Target, a lysozyme from Acetobacteraceae: MFVKSIKAAGEVPLSQTNDRGLALIMRFEGLKLDAYQDVAGIWTIGYGHVRGVHPGMHLTEEQAQQALRDDLHLAEHVVDDSTRNATTSDNQFSAMVSLCFNIGAANFRGSTVLKKHLTGDHTAAADAFLMWNKARVGGVLQEVVGLTNRRAAERQLYIS

Starting minibinder, 66 residues: MFDYSDPEDVAIFRSLASSSDDGEKARDAFQKRGGISSDISAEELVASMDRFRRLIEAQLAREESQ

In silico complex, binder last:
Amino acid sequence: MFVKSIKAAGEVPLSQTNDRGLALIMRFEGLKLDAYQDVAGIWTIGYGHVRGVHPGMHLTEEQAQQALRDDLHLAEHVVDDSTRNATTSDNQFSAMVSLCFNIGAANFRGSTVLKKHLTGDHTAAADAFLMWNKARVGGVLQEVVGLTNRRAAERQLYIS
Amino acid sequence: MFDYSDPEDVAIFRSLASSSDDGEKARDAFQKRGGISSDISAEELVASMDRFRRLIEAQLAREESQ
Repeated sequence: MFVKSIKAAGEVPLSQTNDRGLALIMRFEGLKLDAYQDVAGIWTIGYGHVRGVHPGMHLTEEQAQQALRDDLHLAEHVVDDSTRNATTSDNQFSAMVSLCFNIGAANFRGSTVLKKHLTGDHTAAADAFLMWNKARVGGVLQEVVGLTNRRAAERQLYIS
Repeated sequence: MFDYSDPEDVAIFRSLASSSDDGEKARDAFQKRGGISSDISAEELVASMDRFRRLIEAQLAREESQ
């Protein structure tokens, strides 16, 4: 109950990604302070931010972090709604937000991660993060090392 | 198969990504072409596909709020 007495009355501690979750996402997204086009020509800036990006756009590092926080709101709402009736730590919440942000809301809602988390089987939920390590490349579903590494980091956060 | 070194494939992807009204069609067309050339790493492709998905999700959420 101390957490509630430290924060304003009515504040829900699980509605926001914590600093460890934010740092994890920042690590895997990388930082670019000037707008650039990615390999497919998508205008990108900051920590993987794409909405409203124009040629010549510049952000400070603080602005890039704020854009990431804003970009996480959708995933935070999805995870918060999905886990409303399940005990969820700040680290568990933040790990699931990172996953949801990276794999998308539909995939997260159907995931074994969520299913096992809702049953309280946190060991199985943690291990299920590792399942999300594939992408379709050349028409073939195959493992991607970068996804494997990201999932392992998210799993580690979840069990922390 | 989409080839990120092929200017025509890149132009198709950019057009569909910037419109976002046809995001499902863009995703389907990309998948039907069978992926990308070996000149682009799987990690770079994944990152671009994630950005594309996020762009489309943001557009759809905006349209639902109107």

The site spans the target's strand and loop residues from Y36 to R51, the stretch around N102, and a largely nonpolar patch including V137, V144 and L147. The binder meets it mainly with helix 3. Structures and outcomes here are all computed, so however plausible, they aren't measurements. Residues are the binder's unless marked as the target's, and "the template" means the best design so far.

Round 1 is A42Q+E44T, in helix 3, where A42 rests on target V144 and E44 on target V39. Computed binding is essentially unaltered, so the template stays. The pose shifts and Q42 hydrogen-bonds to target Q142, but V46 loses target V144, perhaps an even trade.

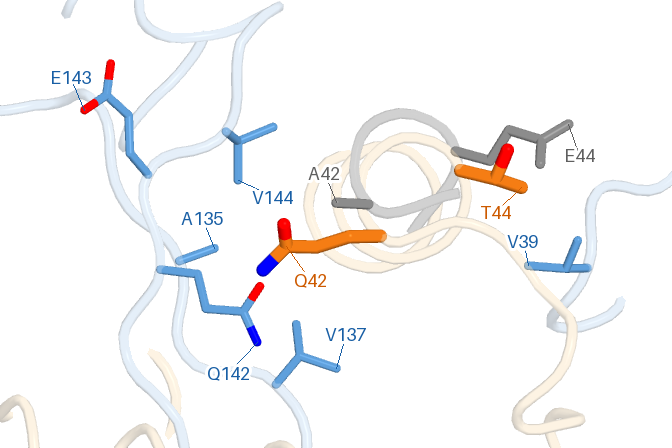
A42Q+E44T near target V39, V137, Q142 and V144, with old side chains gray, new ones orange and target residues blue. Dashes in these pictures mark polar contacts in a single prediction; the text goes by what most predictions agree on, which may be fewer bonds.

Round 2 is R27Q+E43D. R27, in helix 2, has no steady contact, while E43 lies against target V144. The pair leaves the predicted hold tighter and becomes the template. In a shifted pose, Q27 and D43 hydrogen-bond to the backbone of target R136 and G146, respectively. Removing a positive charge near an arginine may also help.

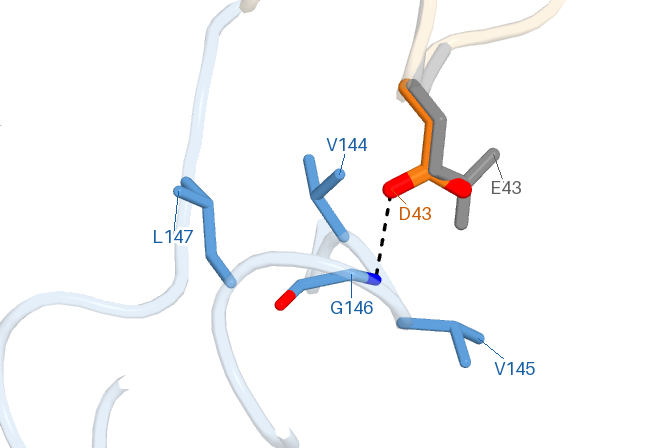
E43D beside target V144, G146 and L147.

Round 3 is F2Y+R51Y+F52L+R53Y. F2 grazes target A40. In helix 3, R51 salt-bridges target D38 amid target I42, T44 and V50, F52 touches target I42, and R53 bonds to the backbone of target F101 and N102. Make these substitutions and predicted binding drops sharply, so they're discarded. No reliable pose emerges. The lost arginines are plausible culprits, though neither is isolated.

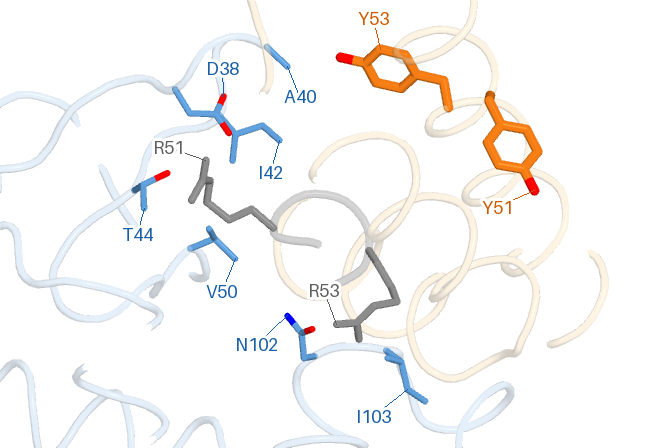
R51Y+R53Y overlaid on the earlier pose, near target D38, I42 and N102.

Round 4 is V46T+A58Q, in helix 3. V46 sits on target V144 and L147, and A58 brushes target R51. The variant is predicted to bind less strongly and is dropped. Q58 leans on target R51, but T46 swaps target V144 for A135, and binder R51 loses target I42. That poorer fit may be the cost.

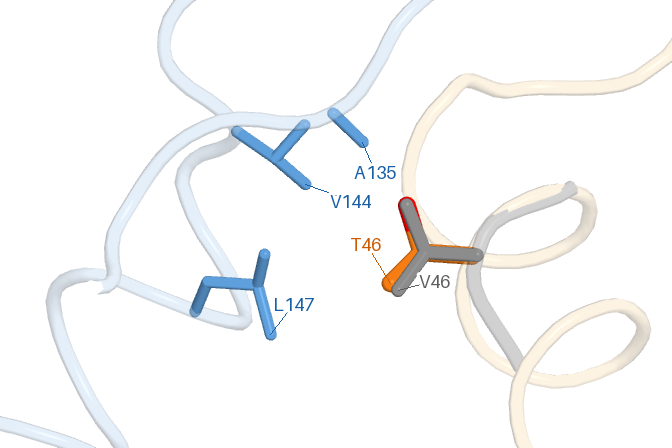
V46T among target A135, V144 and L147.

Round 5 is S20G+E24A+D50S+A58Q. Loop residue S20 has no steady contact, E24 in helix 2 salt-bridges target R136, D50 hydrogen-bonds to target N102, and A58 still brushes target R51. The computed verdict is favorable, and all four carry forward. A24 still touches target R136, while S50 bonds to both the side chain and backbone of target N102. A hydroxyl can donate as well as accept, which may suit this spot, but credit belongs to the group.

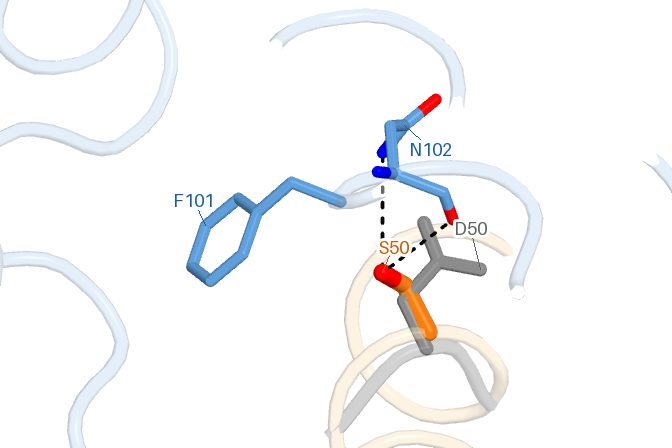
D50S beside target F101 and N102.

Round 6 is Q27R+E44G. Q27 bonds to the backbone of target R136, and E44 covers target V39. The prediction is that this leaves the binder holding far less tightly, so the template stands. R27 and G44 barely reach the target, and R54 loses its salt bridge to target E29. Glycine may also destabilize helix 3.

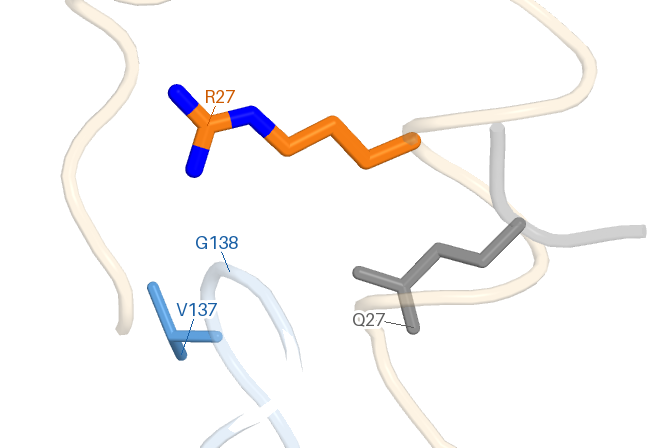
Q27R near target V137 and G138, with the old binder overlaid on the new pose.

Round 7 is I40W+R51I. Loop residue I40 touches target V39, and R51 pairs with target D38 and bonds to target Y36. Computed binding is much weaker, and neither substitution is kept. Again no dependable pose appears. Both variants lacking R51 behave this way, suggesting it is an anchor, though the bulky tryptophan could contribute.

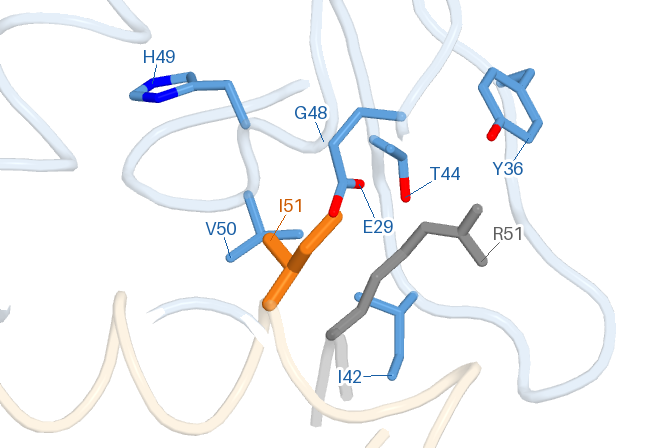
R51I overlaid on the earlier pose, near target Y36, I42, T44 and V50.

Round 8 is I40V+V46A, trimming the side chains on target V39 and on target V144 and L147. This leaves the modelled hold looser, so it's set aside. Both keep their partners, but F2 and R51 lose target I42. Alanine may fill its patch too thinly.

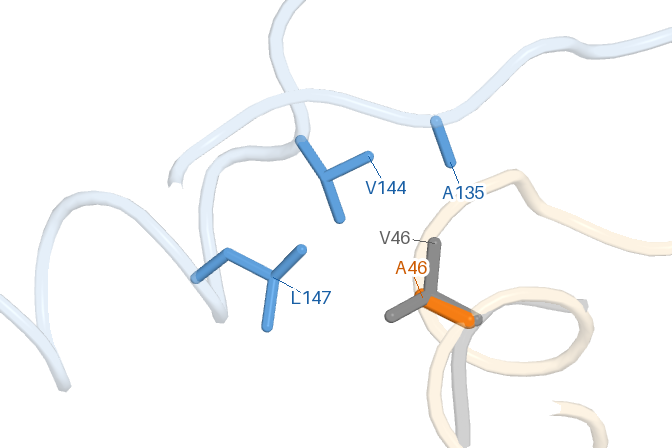
V46A among target A135, V144 and L147.

Round 9 is I40V+V46T+R62E. I40 and V46 sit as before, and R62, in helix 3, grazes target R51. With these three, predicted binding goes up, giving a new template. T46 keeps target V144 and L147 this time, and E62 only skims target R51. Since I40V and V46T each appeared in losing pairs, relief of charge repulsion at 62 is a tempting, unproven explanation.

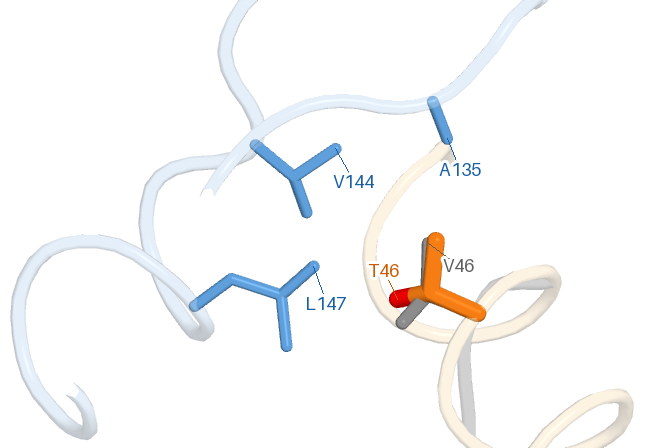
V46T with target A135, V144 and L147.

Round 10 is G34F+T46I+Q58A+E62I. G34, in helix 2, skims target V39 and A40, and T46 sits on target V144 and L147. Q58 now hydrogen-bonds to target D71, with E62 near target R51. The variant is expected to bind less strongly and isn't kept. F34 reaches target A40, but I46 trades target V144 for A135 and the target D71 bond goes. The added nonpolar surface apparently doesn't compensate.

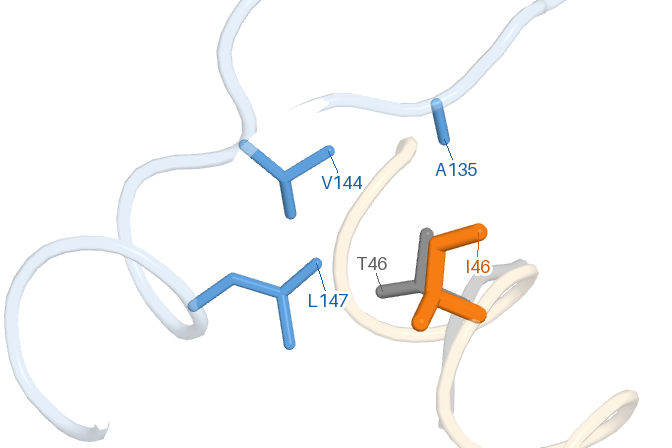
T46I among target A135, V144 and L147.

Round 11 is D6N+S48A. Loop residue D6 has no steady contact, and S48, in helix 3, hydrogen-bonds to target D38. The predicted effect is favorable, and both join the template. N6 stays clear of the target, and A48 only brushes it around D38. The contacts don't explain the gain, though alanine's preference for helices might.

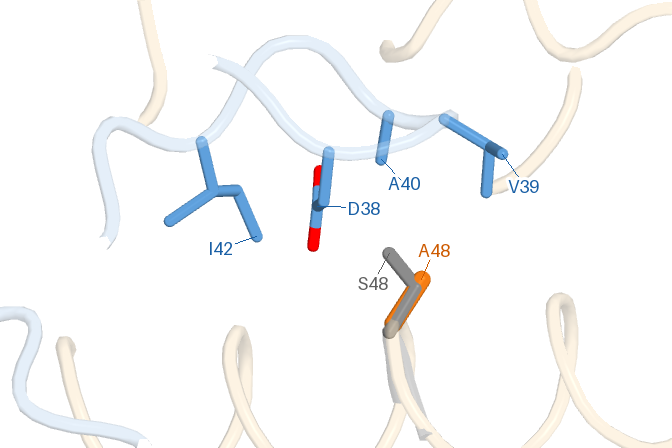
S48A beside target D38, V39, A40 and I42.

Round 12 is E57R+Q59K, in helix 3. E57 bonds to the backbone of target A105, and Q59 grazes target R51. This probably leaves the binder much less tightly bound, going by the prediction, and it's dropped. Neither new residue makes steady contact. Arginine can't replace glutamate as a hydrogen-bond acceptor, and positive charge near target R51 may be unwelcome.

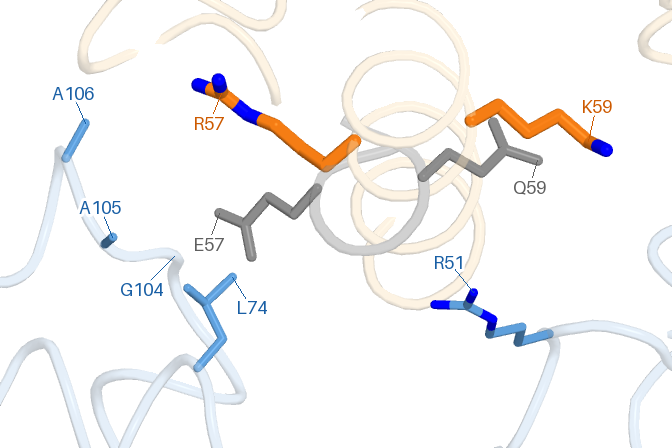
E57R+Q59K near target R51, G104 and A105.

Round 13 is A24Q+T46I. A24 rests on target R136, and T46 on target V144 and L147. Computed binding is far weaker, so the template holds. Q24 keeps its partner, but I46 again moves from target V144 to A135, and R54 loses target E29. The larger residue at 46 may displace the helix.

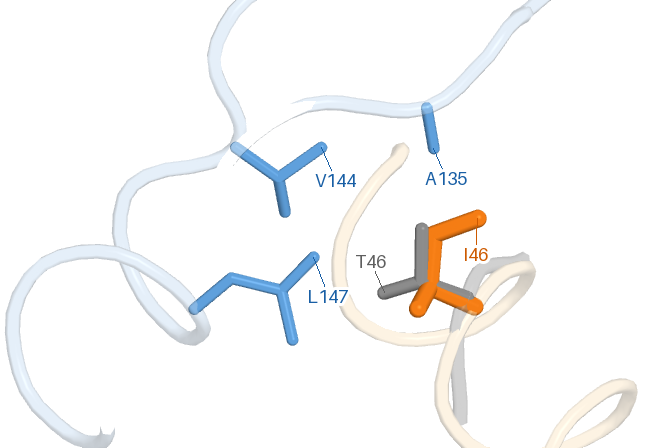
T46I with target A135, V144 and L147.

Round 14 is Q58A+E62I. Q58 bonds to target D71, and E62 by now salt-bridges target R51. The pair leaves the predicted hold looser and is discarded. Both polar links vanish, which likely explains the loss and could account for round 10 as well.

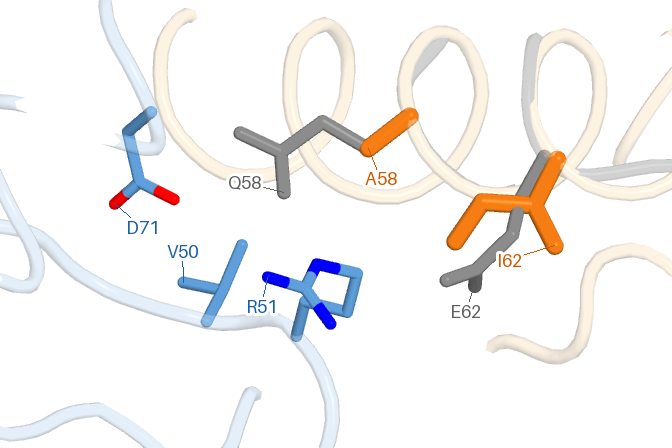
Q58A+E62I near target V50, R51 and D71.

Round 15 is A24E+V40I, restoring starting residues where A24 touches target R136 and V40 touches target V39. Make this pair and modelled binding falls steeply, so it isn't kept. Both retain their partners, and E24 doesn't recover its salt bridge. The contacts offer no clear reason for so large a drop.

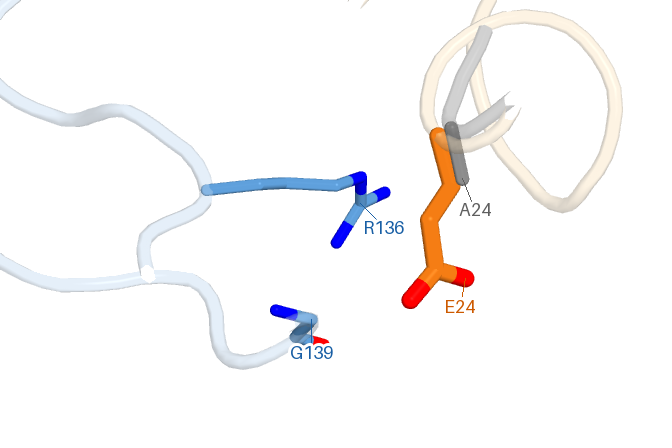
A24E near target R136 and G139.

Round 16 is R53E+A61R, in helix 3. R53 now only skims target N102 through G104, and A61 sits on target L74. The variant is predicted to bind far less strongly, leaving the template in place. R61 still touches target L74, but the pose shifts and Q27 loses its backbone bond. Either the charge reversal or the added bulk could be responsible.

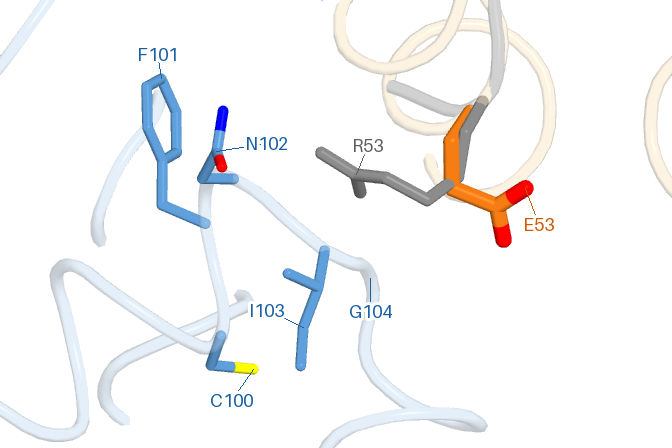
R53E beside target N102, I103 and G104.

Round 17 is I36F+A48I. Loop residue I36 lies on target A40, and A48 brushes target D38, V39, A40 and I42. The computed call is strongly unfavorable, and both are dropped. Both new side chains press on target A40 while V40 loses target V39, which suggests crowding.

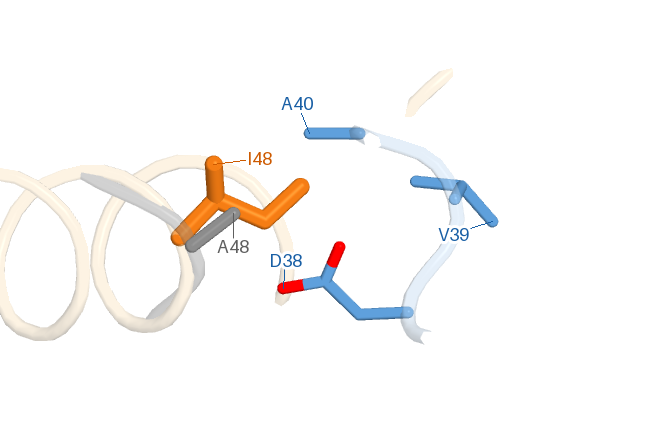
A48I beside target D38, V39 and A40.

The best design is the round 11 template, carrying D6N+S20G+E24A+R27Q+I40V+E43D+V46T+S48A+D50S+A58Q+R62E. It has a confidently modelled interface and is predicted to bind far better than the start.

Final sequence: MFDYSNPEDVAIFRSLASSGDDGAKAQDAFQKRGGISSDVSADELTAAMSRFRRLIEQQLAEEESQ

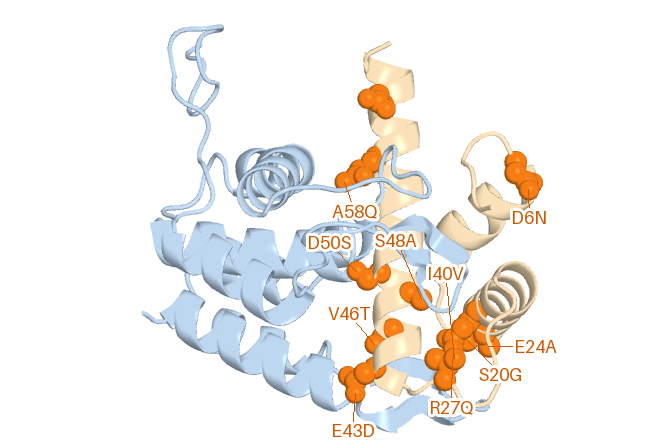
The final complex, target pale blue and binder pale orange, with side chains that differ from the start as orange spheres.

Every round combines substitutions, so individual preferences are inferences. The predictions favor helix 3 anchored by arginine at 51, against target D38, and at 54, against target E29, though 54 is never varied. Around them they favor well-matched polar groups: Q27, D43 and E57 for the target's backbone at R136, G146 and A105, S50 for target N102, Q58 for target D71, and E62 for target R51. Small side chains suit 24, 48 and 61, with compact branched ones at 40 and 46 for target V39, V144 and L147. They argue against replacing R51, adding positive charge at 27, 57 or 59, putting glycine at 44 or isoleucine at 46, crowding target A40, and swapping the polar pair at 58 and 62 for nonpolar residues.